# Nanobody mutations against a helix-turn-helix protein

The target is a helix-turn-helix domain-containing protein from Staphylococcaceae.

Target sequence: MFLTVKETAELLRMSERQVYKLIQQNVIPHIKIKGKILVEREELLLSIKHKEDSDNAKNKTTTITD

Starting nanobody, numbered sequentially along the chain: QVQLVESGGGLVQAGGSLRLSCAASGRFSIILWDGWFRQAPGKERDIVAAINSSKGNTYYADSVKGRFTISRDNAKNTVYLQMNSLKPEDTAVYYCNALYLEEGGGGFGASWGQGTQVTVSS

Here is the predicted structure of the unmutated complex.
């Protein structure tokens, strides 16, 4: 699921200019598609990258032992 | 769903320091970023600082650069704002904010704290 810059600005009660600044500083997780910027959750992006690997990967085990 | 509780505000003399804390609790999958905003009387709420929760990248408004430091303790889901060299113009109600993912594959959520007053006397 993605938020547009406009939706993000409304949700966070700030201007679109301010949202773009936060995206430029890599404070808000985002992707860029066809010249548009969409705010995206980082966890989903990581899951997509590791889709081919098992879900019981090292990360789940490491979290439990911490 | 997510509750944010600020603490650490108060009255301080110009040149002094305060450390604000914002603890997150409740049901969420992950916090994506945290922000500190402030609102002085008769003015709009403005962003002060923000931090990406996983990468640690930060943003600061020009008016606070070099004086304020945002940090996060991911284990406690708590964000901090260290405010040094305080000036009377820093007087405002400070609000924390979090952008998070809901549990169960829901959507994005945002929460705001109740606010904590910071008053800087000259």
């Amino acid at each position: 699921m993605f938020l547009t810059v406009k939706e993000t600005a409304e949700l966070l009660r700030m201007s679109e200019r301010q949202v773009y600044k936060l995206i430029q500083q890599n404070v808000i997780p985002h992707i860029k598609i066809k010249g548009k910027i969409l705010v995206e959750r980082e966890e989903l992006l990581l899951s997509i990258k590791h889709k081919e690997d098992s879900d019981n990967a090292k990360n789940k085990t490491t979290t439990i032992t911490d | 769903q997510v509750q944010l509780v600020e603490s650490g505000g108060g009255l301080v003399q110009a040149g002094g320091s305060l450390r604000l804390s914002c603890a997150a609790s409740g049901r969420f999958s992950i916090i994506l970023w945290d922000g500190w905003f402030r609102q002085a009387p008769g003015k709009e709420r403005d962003i002060v600082a923000a931090i990406n929760s996983s990468k640690g990248n930060t943003y600061y408004a020009d008016s606070v650069k070099g004086r304020f430091t945002i940090s996060r303790d991911n284990a406690k889901n708590t964000v901090y704002l260290q405010m040094n060299s305080l000036k009377p113009e820093d007087t405002a109600v400070y609000y924390c904010n979090a952008l998070y993912l809901e549990e169960g594959g829901g959507g994005f959520g945002a929460s705001w704290g109740q606010g904590t007053q910071v008053t800087v006397s000259s």

All structures and binding effects here are computed predictions, not experimental measurements.

1. What does K55R do in the nanobody's CDR2? Prediction: the mutation is tolerated, with little change. It swaps one long, positive side chain for another. Neither version settles into a reliable position on the target, so there are no contacts to compare. The starting design remains the current lead.

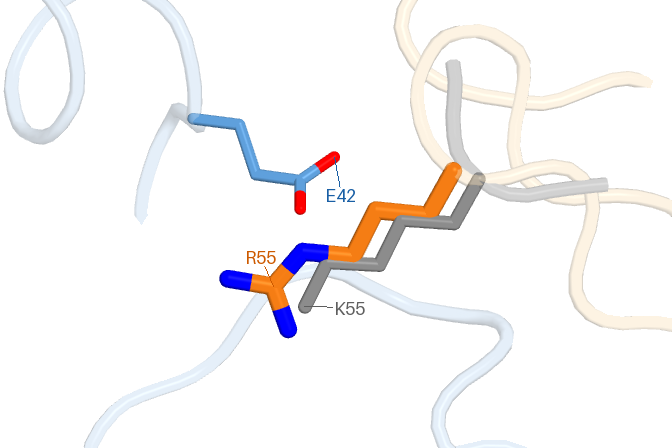
K55R beside target E42, with the old side chain in gray, the new one in orange and the target in blue. These views use one predicted model apiece and draw its polar contacts as dashes; a bond that most other predictions lack is treated as absent in the text.

2. How do A50S and Y59S in CDR2 fare with F108V in CDR3? Prediction: the combination is damaging. It adds a hydroxyl at 50 and replaces the aromatic rings at 59 and 108 with small side chains. Losing that much packing surface may matter, but the binding position is uncertain both before and after, so contacts cannot explain the result. All three are dropped.

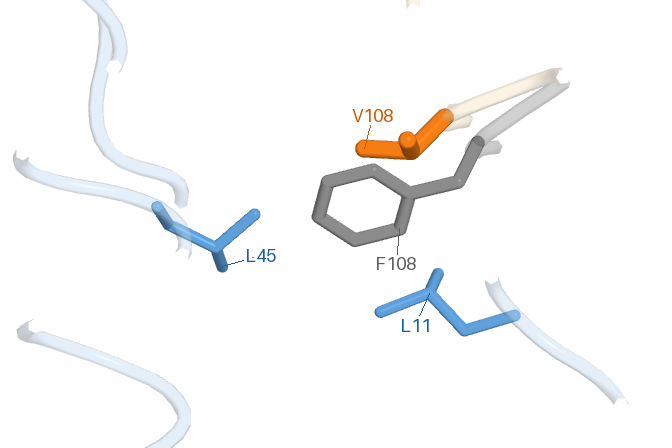
F108V with target L11 and L45, the old binder laid onto the new pose.

3. What about I30S in CDR1? Prediction: this one is advantageous, and the nanobody now has a credible position on the target. A branched hydrophobic side chain gives way to a small polar one. S30 makes no consistent target contact, so no direct interaction accounts for the gain. This design becomes the current lead.

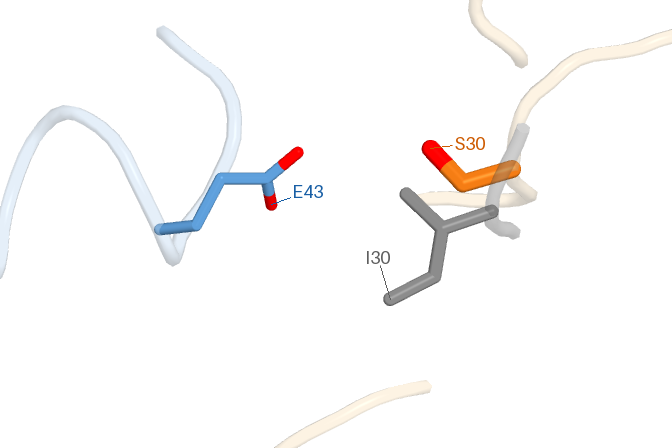
I30S and target E43.

4. What happens when CDR3 takes both F108Y and G109A? Prediction: the pair is advantageous. Y108 keeps the phenylalanine's packing against target M1, F2, L3 and E40, and adds hydrogen bonds to E40 and the backbone of R41. A109 just grazes target L11, where glycine had no consistent contact.

Elsewhere, the nanobody's S30 and N52 gain hydrogen bonds to target E43 and E42 respectively, and its Y59 packs against target Q25. Its N52 loses a bond to the target's V27 backbone, and its K55 loses a salt bridge to target E42. A ring carrying a hydroxyl plausibly suits this partly greasy, partly polar patch, though neither mutation is tested alone. Both join the current lead.

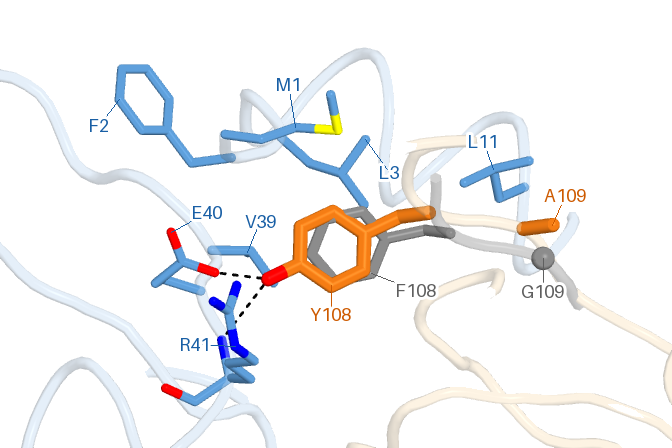
F108Y and G109A with target M1, F2, L3, L11, V39, E40 and R41.

5. What follows from S30K in CDR1 plus A110Y in CDR3? Prediction: the effect is severely damaging, and the model can no longer place the nanobody reliably. In the current lead, S30 hydrogen-bonds to target E43 and A110 rests against target L11. Both replacements are much larger, so either could crowd the interface. Neither is kept.

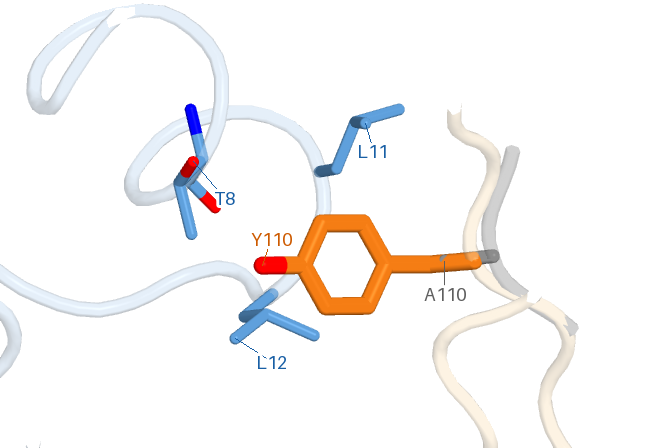
A110Y with target T8, L11 and L12, the variant laid onto the earlier design's pose.

6. How does CDR1 respond to W33L? Prediction: the swap is advantageous. Tryptophan spreads across the target's hydrophobic L12, M14, L22, V27 and I28, while leucine reaches only L12 and I28. The nanobody's N52 regains its hydrogen bond to the target's V27 backbone, and its N57 now packs on V27. Gone are the bond from its S30 to target E43 and the packing of its Y59 and Y108 on target V27 and M1 respectively.

Touching more residues need not mean fitting better. The smaller side chain may let CDR2 settle more comfortably against the target's loop. W33L is carried forward.

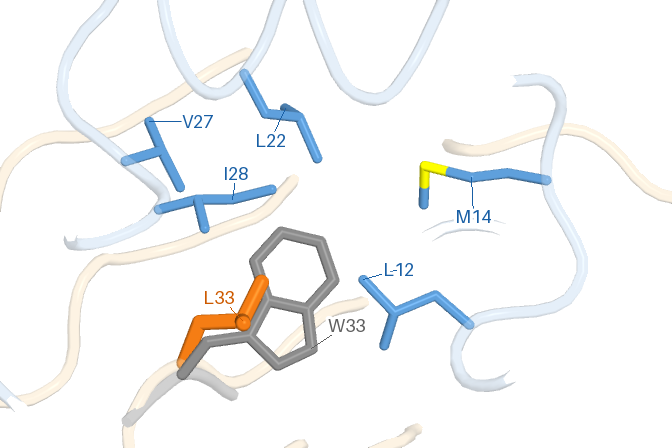
W33L with target L12, M14, L22, V27 and I28.

7. Does N97T, at the base of CDR3, make a difference? Prediction: it is tolerated, with no clear gain. Asparagine and threonine both only brush target L12, which may be why exchanging these small polar residues matters little. The nanobody's Y108 recovers its contact with target M1, but the current lead stays as it is.

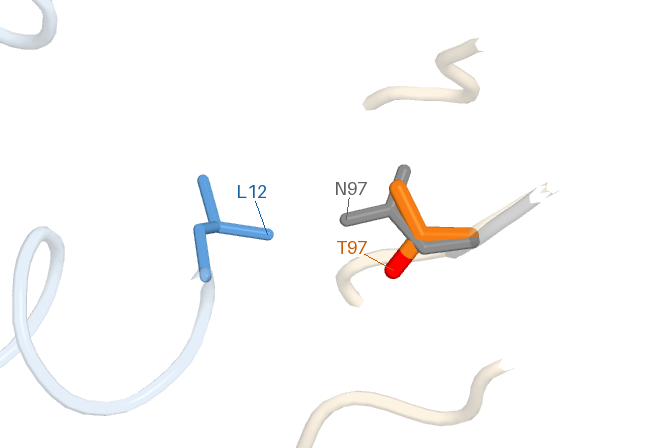
N97T and target L12.

8. What does L32S do in CDR1? Prediction: the mutation is damaging, and the nanobody shifts on the target. Leucine packs against target P29 and R41, whereas serine ends up against target L45. The nanobody's D46 finds a salt bridge to target K21, and its S54 moves from target E42 to L46 and S47. Its L33 leaves target I28, and its N52 loses a hydrogen bond to the target's N26 backbone. The leucine appears to help hold the original arrangement, and it stays.

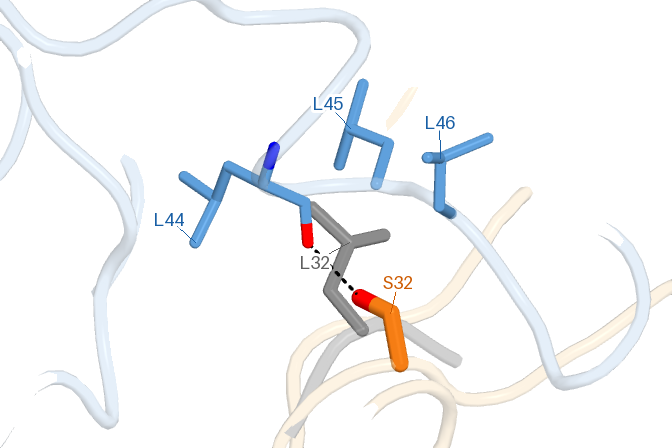
L32S with target L44, L45 and L46, the old binder laid onto the new pose.

9. And T58S in CDR2? Prediction: a tolerated change, essentially neutral. Either residue makes only glancing contact with target Q25 and V27, so threonine's extra methyl group probably does little at the interface. The current lead keeps T58.

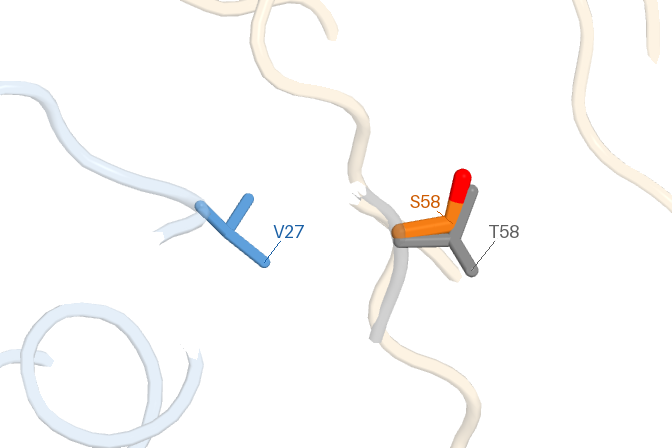
T58S and target V27.

10. What comes of combining N52L and Y59L in CDR2 with A110W in CDR3? Prediction: together they are highly damaging, leaving no dependable binding position. In the current lead, N52 packs on target V27 and hydrogen-bonds to E42 and the backbone of N26 and V27. A leucine side chain cannot form such bonds. The design also removes the Y59 ring from target L22 and Q25, and puts a bulky tryptophan where alanine meets target L11. Any of these could be responsible, and none is retained.

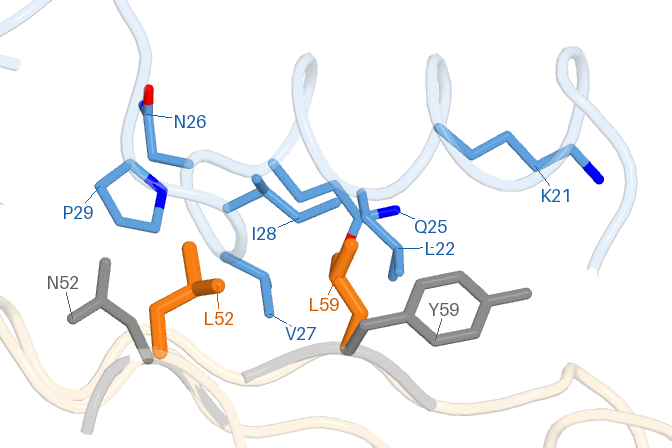
Y59L and N52L with target K21, L22, Q25, N26, V27, I28 and P29, the variant laid onto the earlier design's pose.

11. What comes of combining S53A and S54V in CDR2 with A110V in CDR3? Prediction: this set is advantageous. Position 53 has no consistent target contact either way, and V54 packs on target E42 as serine does. V110 extends alanine's contact with target L11 to include L12. The nanobody's L33 and W112 give up their contacts with that same L12, while its Y108 regains target M1.

Valine may fill the space beside these target leucines neatly, but the gain belongs to the three mutations as a group. All enter the current lead.

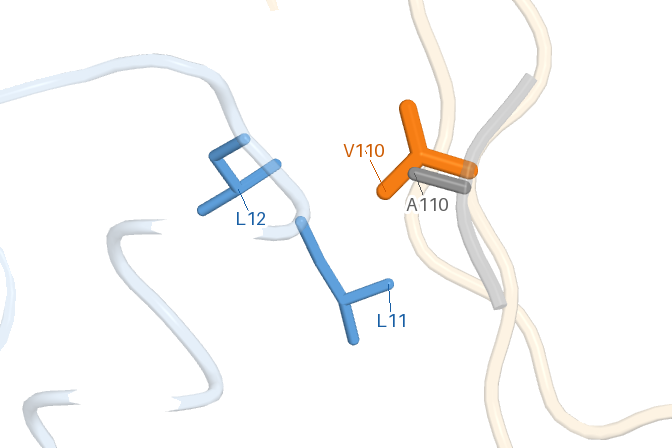
A110V with target L11 and L12.

12. How does L32R fare in CDR1? Prediction: it is strongly damaging. Leucine's packing on target P29 and R41 gives way to faint contacts with P29, E40 and E42, and arginine forms no salt bridge with those glutamates. The nanobody's N52 loses its hydrogen bond to target E42, and its K55 stops packing there, although its L33 and W112 return to target L12. As with serine, a polar side chain seems a poor substitute for hydrophobic packing here. L32 is kept.

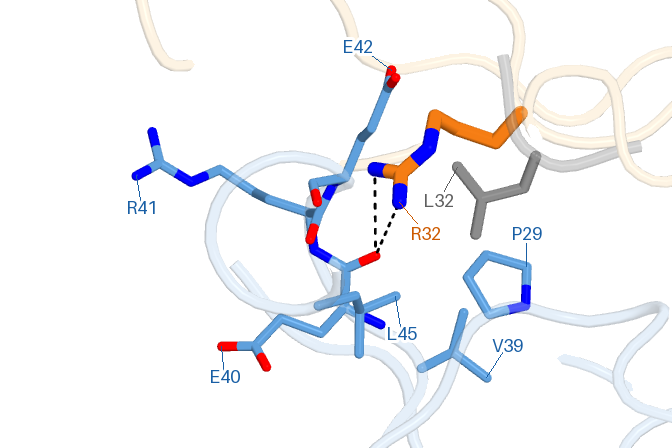
L32R with target P29, V39, E40, R41, E42 and L45.

13. What is the effect of G105Y in CDR3? Prediction: the tyrosine is tolerated, leaving things much as they are. Glycine only skims target M1, and tyrosine finds no lasting contact at all. This part of the loop probably has room for a ring but offers it nothing to grip. The mutation is not adopted.

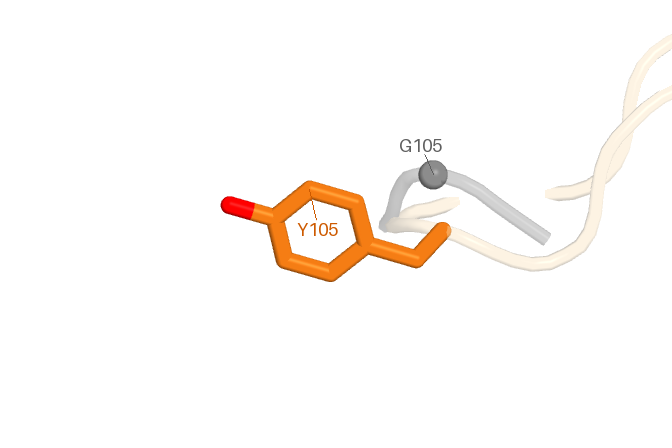
G105Y, with no target residue close enough to be drawn.

14. What about S30R in CDR1? Prediction: the change is very damaging. In the current lead, serine packs on target R41 and again hydrogen-bonds to target E43, while arginine hardly reaches E43. The nanobody's L32 also loses target P29, and its N52 and Y108 lose hydrogen bonds to target E42 and E40 respectively. Its L33 and W112 pick up target L12.

A nearby acid does not guarantee a salt bridge. Taken with the isoleucine and lysine designs, this suggests that position 30 needs a small side chain. Serine stays.

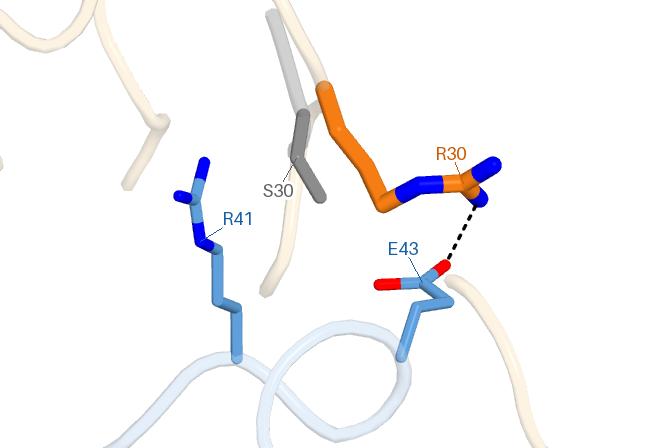
S30R with target R41 and E43.

15. What happens with L32P in CDR1 alongside N97G and V110I in CDR3? Prediction: the result is severely damaging, with no trustworthy placement on the target. Proline replaces the leucine that packs on target P29 and R41, and it restricts the backbone. Glycine removes a side chain that grazes target L12, and isoleucine adds bulk where valine meets target L11 and L12. The earlier results make position 32 a suspect, but this design cannot separate the three. The current lead is unchanged.

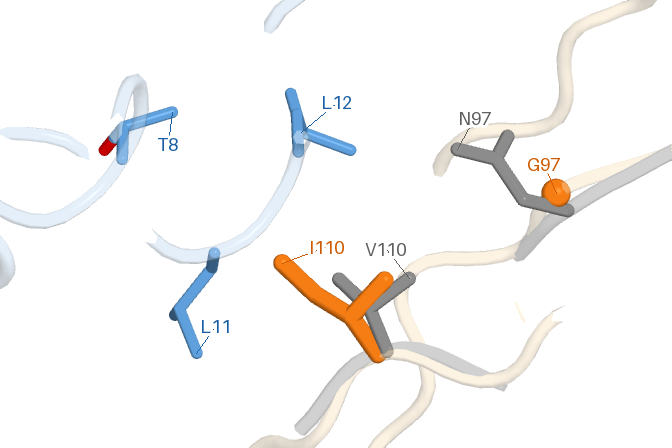
V110I and N97G with target T8, L11 and L12, the variant laid onto the earlier design's pose.

16. What does Y59Q do in CDR2? Prediction: on its own it is highly damaging, and the binding position becomes uncertain. In the current lead, tyrosine hydrogen-bonds to target Q18 and packs on target L22. Glutamine can hydrogen-bond too, but it is shorter and has no flat ring. Tyrosine's reach and packing surface may both be needed, which also fits the designs containing serine or leucine here. Y59 is retained.

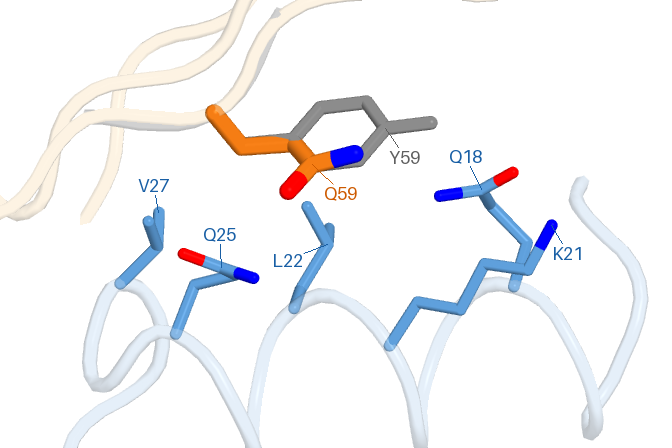
Y59Q with target Q18, K21, L22, Q25 and V27, the variant laid onto the earlier design's pose.

The best design overall comes from design 11 and carries I30S, W33L, S53A, S54V, F108Y, G109A and A110V. It is predicted to be far better than the start, with a confidently modelled interface.

Final sequence: QVQLVESGGGLVQAGGSLRLSCAASGRFSSILLDGWFRQAPGKERDIVAAINAVKGNTYYADSVKGRFTISRDNAKNTVYLQMNSLKPEDTAVYYCNALYLEEGGGGYAVSWGQGTQVTVSS

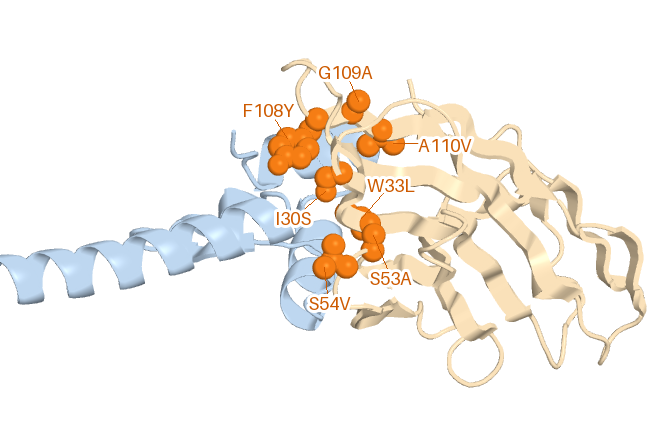
The whole final complex, with the target in pale blue, the binder in pale orange and side chains that differ from the start as orange spheres.

So what does this target want from a binder? On its hydrophobic surface, the predictions favor moderately sized nonpolar side chains: the nanobody's L32 against target P29 and R41, L33 against target I28, and V110 against target L11 and L12. The framework adds packing, with F37 on target M14, I47 on target Q18 and L22, and W112 on target R13.

Where the surface is more polar, they favor side chains that both pack and hydrogen-bond. The nanobody's small S30 meets target R41 and E43, and its N52 bonds to target E42 and the backbone of N26 and V27, with K55 adding a salt bridge to E42. Tyrosine suits position 59, beside target Q18 and L22, and position 108, beside target M1, L3, E40 and R41.

The predictions argue against arginine at nanobody positions 30 and 32, serine at 32, tryptophan at 33 and glutamine at 59. Large rings at 110 and leucine at 52 also look risky, though they appear only in combinations. The changes tried at the peripheral positions 58, 97 and 105 offer little when made alone.